# Tuning a nanobody against an MSS4 homolog

The target is the guanine nucleotide exchange factor MSS4 homolog from Pyroglyphidae.

Target sequence: MNEMNESKSDDVELLSNGNNRLDCRCKVTGCNSLIFRTDTAPLHRQEQKLPLGDHVDTISTFWRLDDVFKFENVTFTKETETENGKIKYLACCDCEYGPIGYQDVKNQICYVAIDRVKYSQPKNNDDHDS

Starting nanobody, numbered sequentially rather than by an antibody scheme: QVQLQESGGGLVQPGGSLRLSCAASGRTISDYSVSWFRQAPGKEREFVAVARRGGRPAFYADSVQGRFTVSRDDAKNTVYLQMNSLKPEDTAVYYCAISDFPIAPGWFKYWGQGTQVTVSA

In silico complex, binder last:
């Protein structure tokens, strides 16, 4: 019944022209801080271990941000040594929920787990921000 | 090895006030952010407020902004949540938790047992 499970639908509904279709927000009920805006990041498929509470999940799909200035609200942990080099974990800058992803310190590329954020329609009105 | 103990919950009428305390032992909390969460029956646990480390400004959920205030007392190793203008929708068990950010990836590793707040006429 769920061997195919919900993960197939996440790719199609989340993209527009190769980037995130929706605004990405903090998943914490009550916080909802904007992490990054629509049309900012493509998907990146890579298996990466990412902590969750008392255990570690293997996550396979991330938003890829190669420029930290594309984030609206994110903060970083101190460096952690892993088998694949040094990383920093990412968290919501406001409520500190995380890890929502990680930064590859060597390459300065950030990866945000697709299932550790939530999505909202963009409210951005081009006539007053641009 | 941190233990957290919430207190100060109770029954209060709409419009009333309560002050919750989160007392920590086993570790000095001055180096950590301490967050308040709440959970009503049948609902997901939700963020309420965070008393951030290092003198950074507190942050509040929209639903409590302007009514709730967090504060710290380093001498007592305690964080407080002052709740004013209480509403029935504030009824919940309130928990405090310590975030290990930015030191370690273990998020909200230490939780208190919770204290019940009930707002009803």
């Amino acid at each position: 019944m769920n061997e195919m499970n919900e993960s197939k639908s996440d790719d199609v509904e989340l993209l527009s022209n190769g980037n995130n279709r929706l605004d990405c927000r903090c998943k914490v009920t009550g916080c909802n801080s904007l992490i990054f805006r629509t049309d900012t990041a493509p998907l990146h498929r890579q298996e990466q271990k990412l902590p969750l509470g008392d255990h570690v999940d293997t996550i396979s799909t991330f938003w890829r941000l190669d420029d930290v200035f594309k984030f609206e609200n994110v903060t970083f942990t101190k460096e952690t040594e892993t088998e694949n080099g040094k990383i920093k974990y990412l968290a919501c800058c406001d409520c500190e929920y995380g890890p929502i992803g990680y930064q590859d310190v060597k390459n300065q590329i950030c990866y945000v787990a697709i299932d550790r954020v939530k999505y909202s329609q963009p409210k951005n009105n081009d006539d007053h921000d641009s | 090895q941190v233990q957290l103990q919430e207190s100060g919950g109770g029954l209060v009428q709409p419009g009333g006030s309560l002050r919750l305390s989160c007392a920590a032992s086993g570790r000095t909390i001055s180096d950590y952010s301490v967050s308040w969460f709440r959970q009503a029956p049948g609902k997901e646990r939700e963020f309420v407020a965070v008393a951030r480390r290092g003198g950074r400004p507190a942050f509040y959920a929209d639903s409590v902004q302007g009514r709730f205030t967090v504060s710290r007392d380093d001498a007592k190793n305690t964080v407080y949540l002052q709740m004013n203008s209480l509403k029935p929708e504030d009824t919940a068990v309130y928990y405090c938790a310590i975030s290990d950010f930015p030191i370690a990836p273990g998020w909200f590793k230490y939780w208190g047992q919770g204290t019940q707040v009930t707002v009803s006429a």

Every structure and binding effect described here is computed, not measured.

## 1. F59M/P102D

The binder's F59, in CDR2, rests against target D94, while P102, in CDR3, forms a backbone-to-backbone hydrogen bond with target K78. What does F59M/P102D do?

Predicted binding is weaker, so the starting design remains the parent sequence. The candidate has no reliable modelled pose. Losing the aromatic ring or proline's rigidity could be responsible, but the two effects cannot be separated.

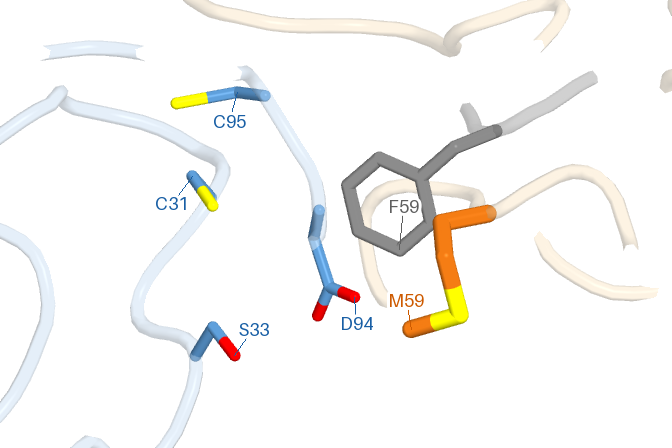
F59M near target C31, S33, D94 and C95, with the old side chain in gray, the new one in orange and target residues in blue. In every panel, a dashed line is a polar contact in that particular model; a bond that most other predictions lack is treated as absent in the text.

## 2. S33L

In CDR1, the binder's S33 hydrogen-bonds to target E96. How does the hydrophobic replacement S33L fare?

The mutation is predicted to diminish binding and is dropped. Its contacts are uncertain, but leucine has no hydroxyl and probably leaves the target's carboxylate beside a nonpolar group.

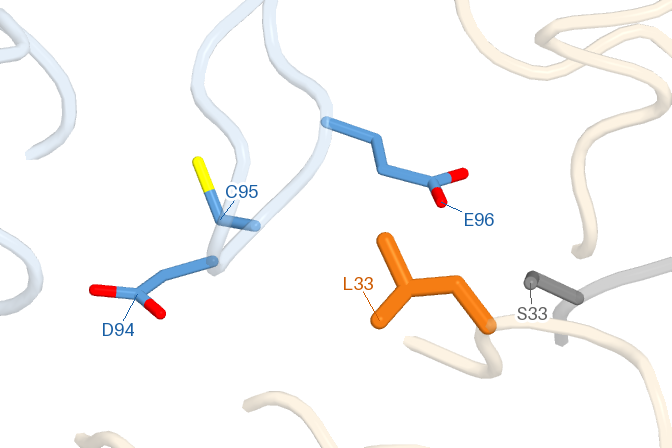
S33L beside target D94, C95 and E96.

## 3. F101M

The ring of F101, in the binder's CDR3, lies across target T75, F76, T77, A91 and E96. What happens when F101M makes this side chain flexible?

Predicted binding is about the same, and the parent sequence stays. Methionine keeps T77, A91 and E96 but gives up T75 and F76. Binder R56 gains a hydrogen bond to the target's C93 backbone, and packing changes around binder P105 and W107. Partial hydrophobic coverage of this patch appears to be enough.

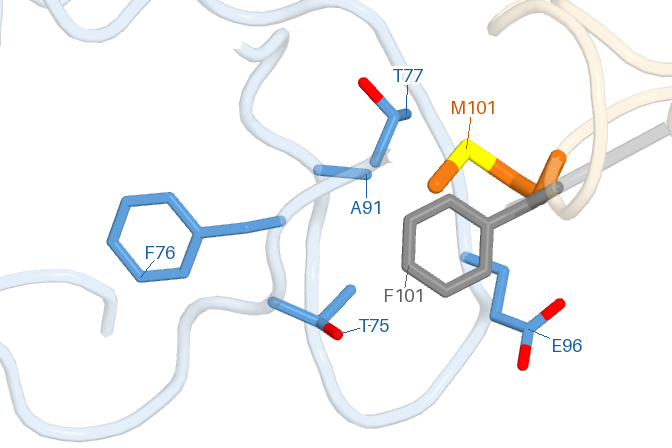
F101M with target T75, F76, T77, A91 and E96.

## 4. S33Y

S33Y puts a large phenol in place of the binder's small CDR1 serine, which hydrogen-bonds to target E96. How does the prediction respond?

There is little change in predicted binding, and the mutation is not adopted. Tyrosine lies against E96 and hydrogen-bonds to the backbone of target C93. Since it is larger than leucine, the earlier setback probably reflects lost hydrogen bonding more than bulk.

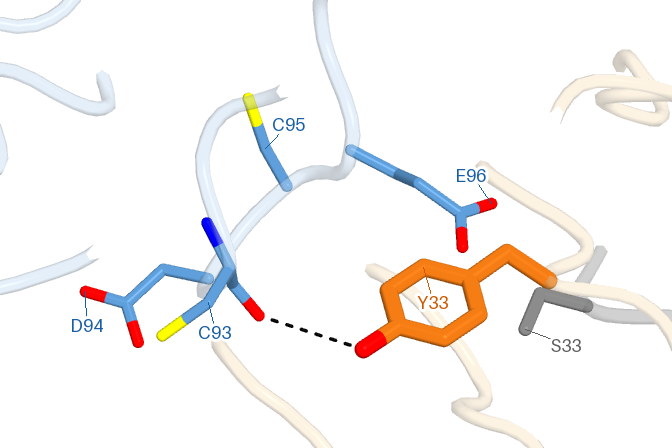
S33Y near target C93, D94, C95 and E96.

## 5. F59L/F108L

Binder F59 contacts target D94, and F108, in CDR3, contacts target Y97. What follows when F59L/F108L makes both side chains aliphatic?

This candidate's predicted binding is weaker, and it is set aside. No dependable pose emerges. Hydrophobicity may not substitute for a broad, flat ring at one or both sites.

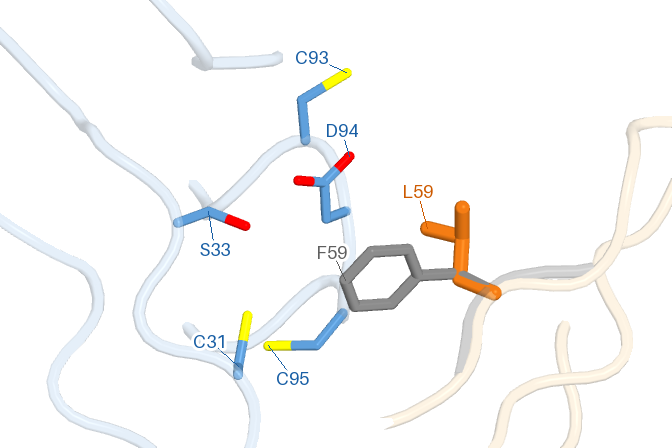
F59L laid onto the parent's pose, with target C31, S33, C93, D94 and C95.

## 6. R52G/F59W

In the binder's CDR2, R52 grazes target C93 and D94, and F59 sits against D94. R52G/F59W removes one side chain and enlarges the other. What is the effect?

Together they are predicted to diminish binding, so neither is kept. The binder cannot be placed with confidence. Tryptophan may be too large for the site, or glycine may loosen the loop.

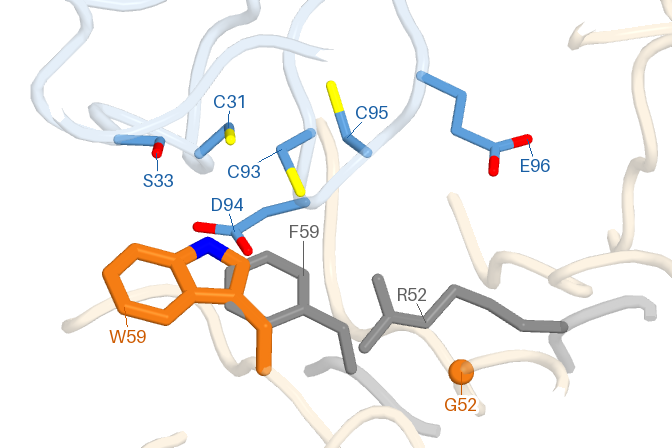
R52G/F59W with target C31, S33 and C93 through E96.

## 7. F59N/F101N

Binder F59 touches target D94, while F101 covers target T75 through T77, A91 and E96. How do the small polar amides of F59N/F101N compare?

Predicted binding is weaker than for the parent sequence, which stands. There is no trustworthy pose to inspect, though asparagine plausibly offers too little nonpolar surface at either or both positions.

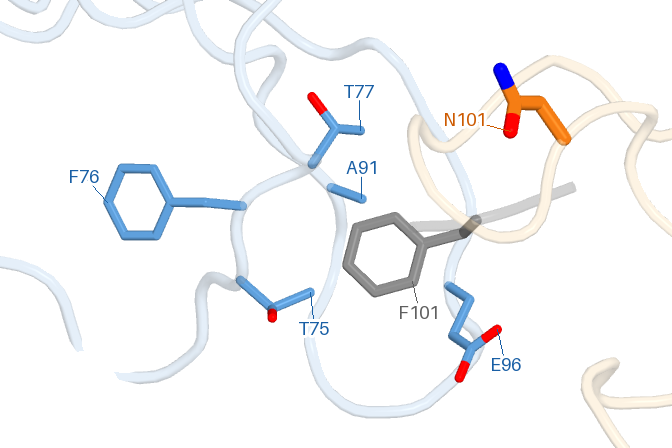
F101N laid onto the parent's pose, near target T75, F76, T77, A91 and E96.

## 8. F101L

F101L places a branched hydrophobic residue where the binder's ring meets target T75, F76, T77, A91 and E96. Does predicted binding change?

It is essentially unchanged, and the parent sequence is retained. Like methionine, leucine reaches T77, A91 and E96, which again suggests that this position does not strictly need an aromatic ring.

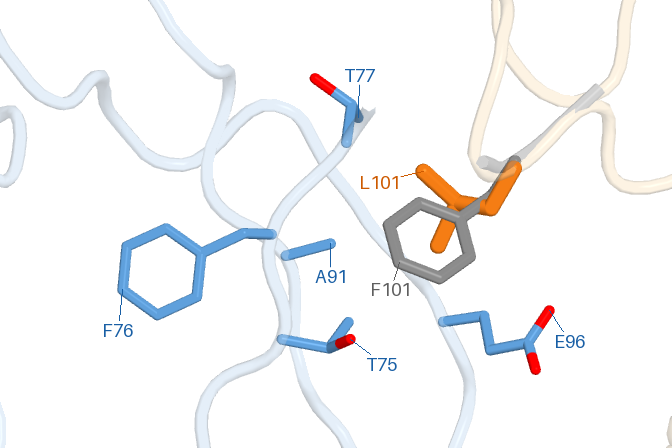
F101L with target T75, F76, T77, A91 and E96.

## 9. R56I/A104G

The binder's R56, in CDR2, forms a salt bridge with target E96, whereas A104, in CDR3, has no consistent target contact. What comes of R56I/A104G?

Predicted binding is much stronger, and this candidate becomes the parent sequence. The new residues' own contacts do not explain it: I56 has no stable partner, and G104 only brushes target T77. However, binder R53 now forms a salt bridge with E96, and binder R52 hydrogen-bonds to the target's D94 backbone. The gain may therefore come from the loops settling differently, though neither mutation can be credited alone.

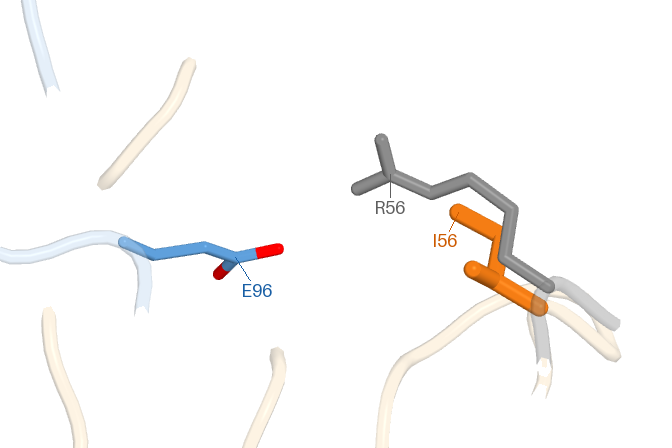
R56I and target E96.

## 10. W107F

In the new parent sequence, CDR3 residue W107 lies against target E96, Y97, G98 and P99. What does the smaller ring of W107F do?

It is predicted to boost binding and is carried forward. Phenylalanine keeps those contacts and adds target T77 and A91. The compact ring probably sits more snugly against this loop surface than the indole does.

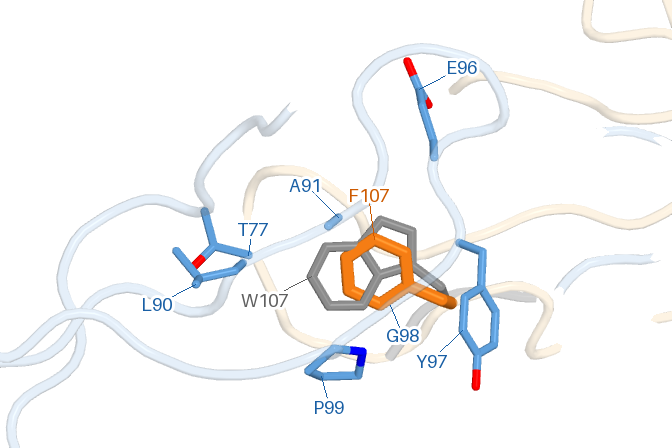
W107F among target T77, L90, A91 and E96 through P99.

## 11. F59I

Binder F59 now rests on target C31 as well as D94. How does F59I, made on its own, turn out?

Predicted binding is far weaker, so F59 stays. No reliable pose is found, but this time the loss belongs to position 59 alone. A branched aliphatic side chain likely cannot reproduce the ring's flat fit, in keeping with the earlier paired mutations here.

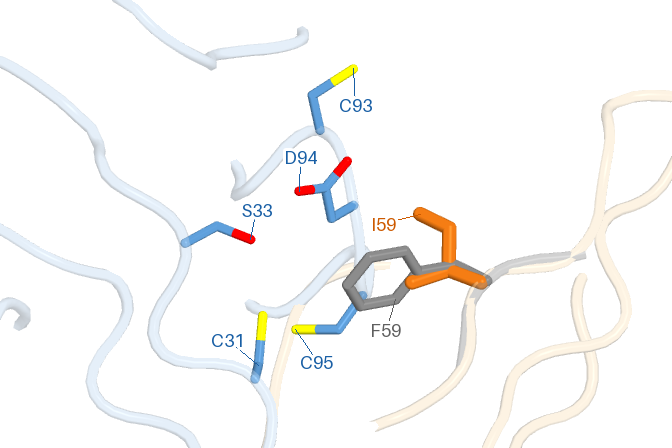
F59I laid onto the parent's pose, beside target C31, S33, C93, D94 and C95.

## 12. F101Y/I103F

In the binder's CDR3, F101 touches target T75, T77 and E96, while I103 makes no lasting contact. F101Y/I103F adds a hydroxyl to one and a ring to the other. What is the result?

The pair is predicted to boost binding, and both mutations join the parent sequence. Y101 preserves the packing and hydrogen-bonds to T75, while F103 lies against target K78, perhaps along the lysine's nonpolar stem. Either addition, or both, could account for the gain.

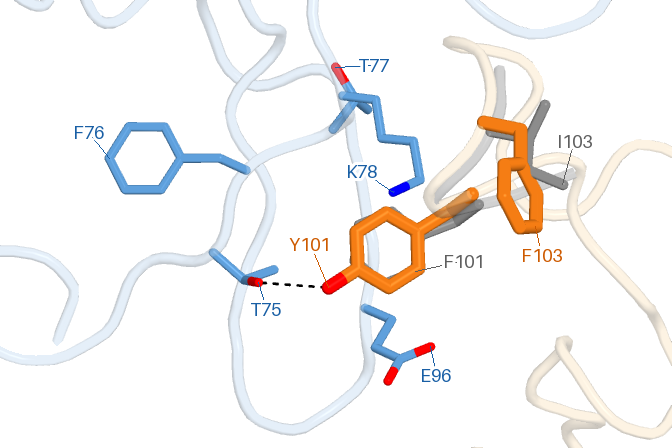
F101Y/I103F with target T75, F76, T77, K78 and E96.

## 13. P102Y

Binder P102 hydrogen-bonds to target K78 through the backbones of both residues. What happens when P102Y changes the side chain?

The mutation is predicted to diminish binding sharply and is discarded. Tyrosine only skims K78, the backbone bond disappears and the binder shifts. Framework residues E46 and F47 lose contacts with target T29, as does A61 with target G30, although new contacts appear, such as binder F103 with target T80. Proline's ring probably holds CDR3 in the shape that backbone pairing requires.

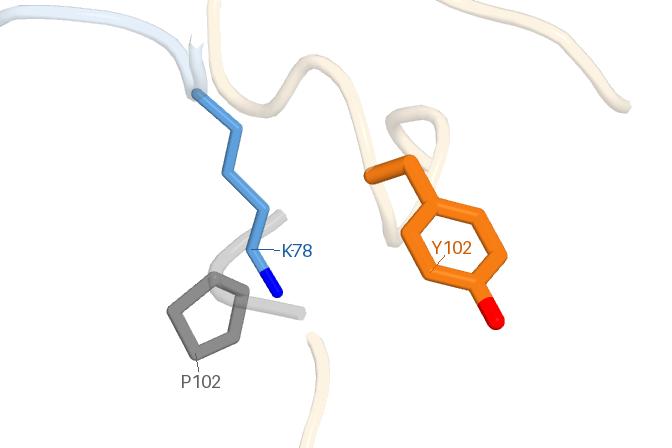
P102Y near target K78, with the parent laid onto the candidate's pose.

## 14. Y101Q/F108W

Binder Y101 hydrogen-bonds to target T75 and covers T75, T77 and E96, while F108 meets target E96 and Y97. How does Y101Q/F108W fare?

Predicted binding is much weaker, leaving the parent sequence in place. In a shifted pose, Q101 hardly reaches target K78, and W108 only grazes target C95 and E96. Binder P102 loses its bond to K78, F103 its packing there, and P105 its contact with target P51. Glutamine may be too polar to pack well, or tryptophan may push the loop out of position.

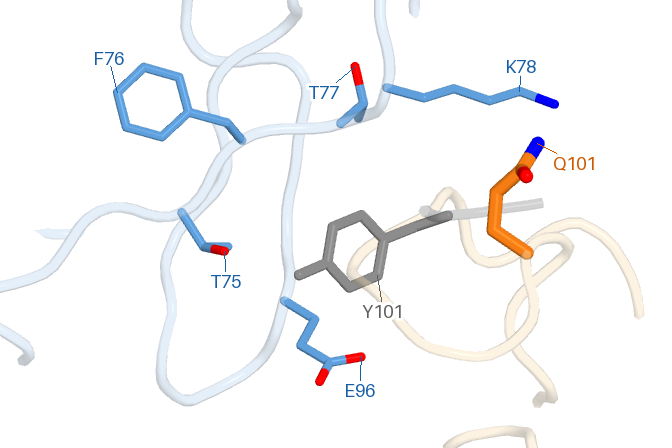
Y101Q with target T75, F76, T77, K78 and E96.

## 15. S33R

The binder's S33 still hydrogen-bonds to target E96. What does S33R do by bringing a positive charge to this spot?

It is predicted to diminish binding greatly, and serine is retained. The pose is too uncertain to show why. With binder R52 and R53 already near this acidic loop, another arginine may add crowding or repulsion that neutral tyrosine would avoid.

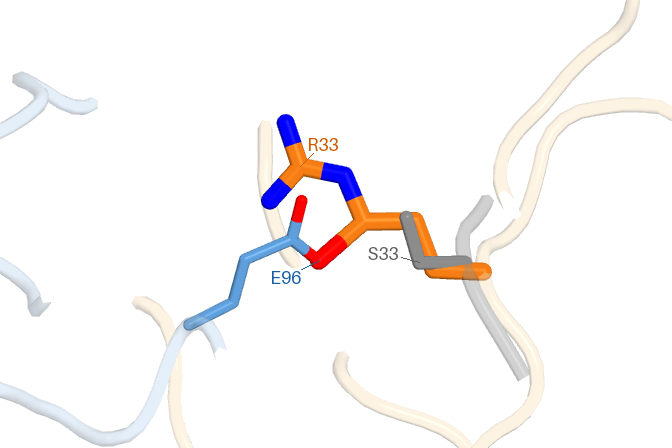
S33R and target E96.

## 16. F107H/F108W

Binder F107 sits among target T77, A91 and E96 through P99, and neighboring F108 touches E96 and Y97. What is the effect of changing both rings with F107H/F108W?

The candidate has far weaker predicted binding and is not kept. H107 leaves that patch for target G53, while W108 contacts target V28, C95 and Y97. Binder F47 and P105 gain some packing, but R52 loses its hydrogen bond to target D94. Histidine may be too polar for the site, although F108W, also present in candidate 14, could contribute.

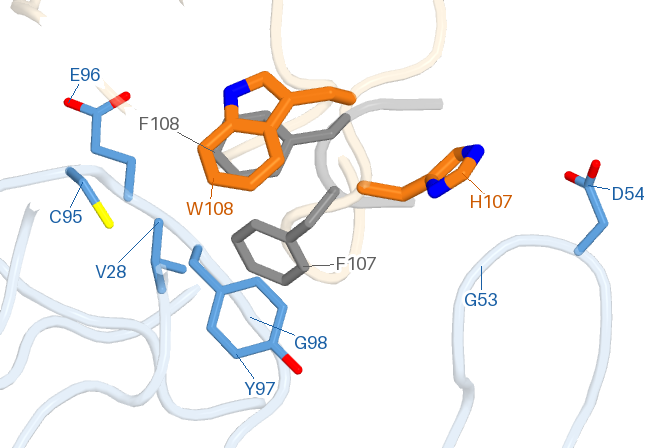
F107H/F108W with target V28, G53, D54 and C95 through G98.

## 17. F59H/F108L

The binder's F59 lies against target C31 and D94, and F108 against target E96 and Y97. How does F59H/F108L, with a polar ring and an aliphatic chain, compare?

Predicted binding is much weaker, and both phenylalanines remain. No convincing pose emerges. Aromaticity alone may be insufficient at position 59, but the effect of F108L cannot be separated out.

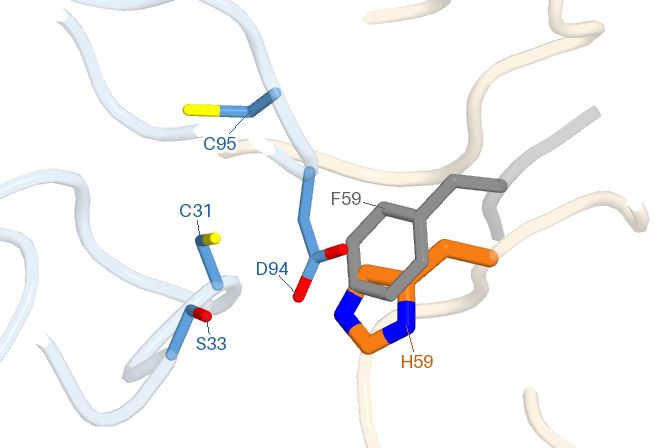
F59H near target C31, S33, D94 and C95.

## 18. P102E/F103Y

Binder P102 pairs with the backbone of target K78, and F103 rests on the same lysine. What follows from P102E/F103Y, which introduces an acid and a hydroxyl?

These mutations are predicted to diminish binding substantially and are dropped. E102 makes only glancing contact with K78, as does Y103 with target T77, T80 and Y89. Binder Y101 lets go of target T75, and R52 loses its bond to target D94. As with P102Y, losing proline's constraint is a plausible cause, though F103Y may share responsibility.

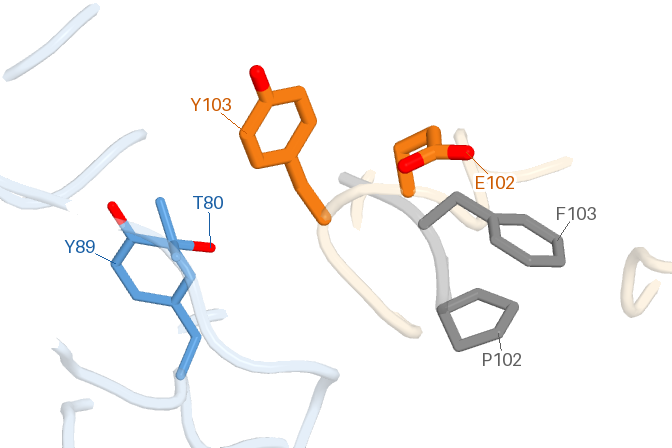
P102E/F103Y near target T80 and Y89, with the parent laid onto the candidate's pose.

## The final design and what the target favors

Candidate 12 is the best design overall. It carries R56I/F101Y/I103F/A104G/W107F, and its predicted binding is far stronger than the starting design's, with a confidently modelled interface.

Final sequence: QVQLQESGGGLVQPGGSLRLSCAASGRTISDYSVSWFRQAPGKEREFVAVARRGGIPAFYADSVQGRFTVSRDDAKNTVYLQMNSLKPEDTAVYYCAISDYPFGPGFFKYWGQGTQVTVSA

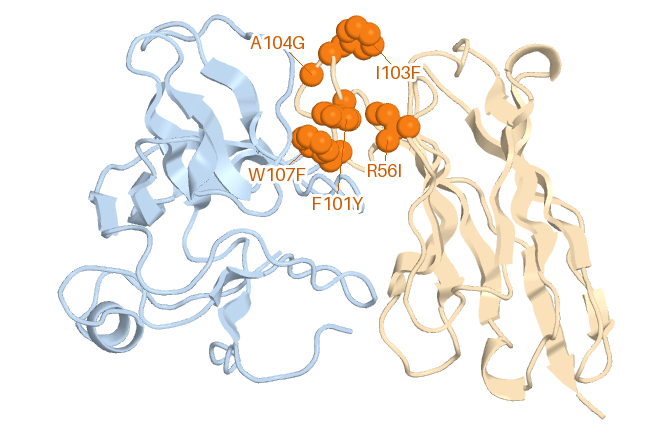
The whole final complex, with the target in pale blue, the binder in pale orange and side chains that differ from the start as orange spheres.

The predictions favor a binder that surrounds the target's C93–P99 loop with aromatic rings and hydrogen bonds. The clearest preferences are for phenylalanine at binder position 59, against target C31 and D94, and at 107, where it outdoes tryptophan. F108 also seems worth keeping, though it is only ever changed alongside another residue. Position 33 suits a hydroxyl-bearing side chain, and binder R52 supplies hydrogen bonds to the target's C93 and D94 backbone.

Along target T75–K78, the predictions favor proline at binder position 102 and a sizeable, largely nonpolar residue at 101. Tyrosine there is favored together with F103, just as I56 is together with G104. Framework residues E46, F47 and A61 meet target V28–G30, and binder P105 meets target P51 and Y89, but alternatives at these positions are untested.

The predictions argue against replacing binder F59 or P102 and against leucine or arginine at 33. On the less certain evidence of paired mutations, they also disfavor amides at 101, histidine at 107, and leucine or tryptophan at 108. Placing an opposite charge near target E96 or K78 brings no predicted gain in these candidates, so ring fit and loop shape appear to be the better guides.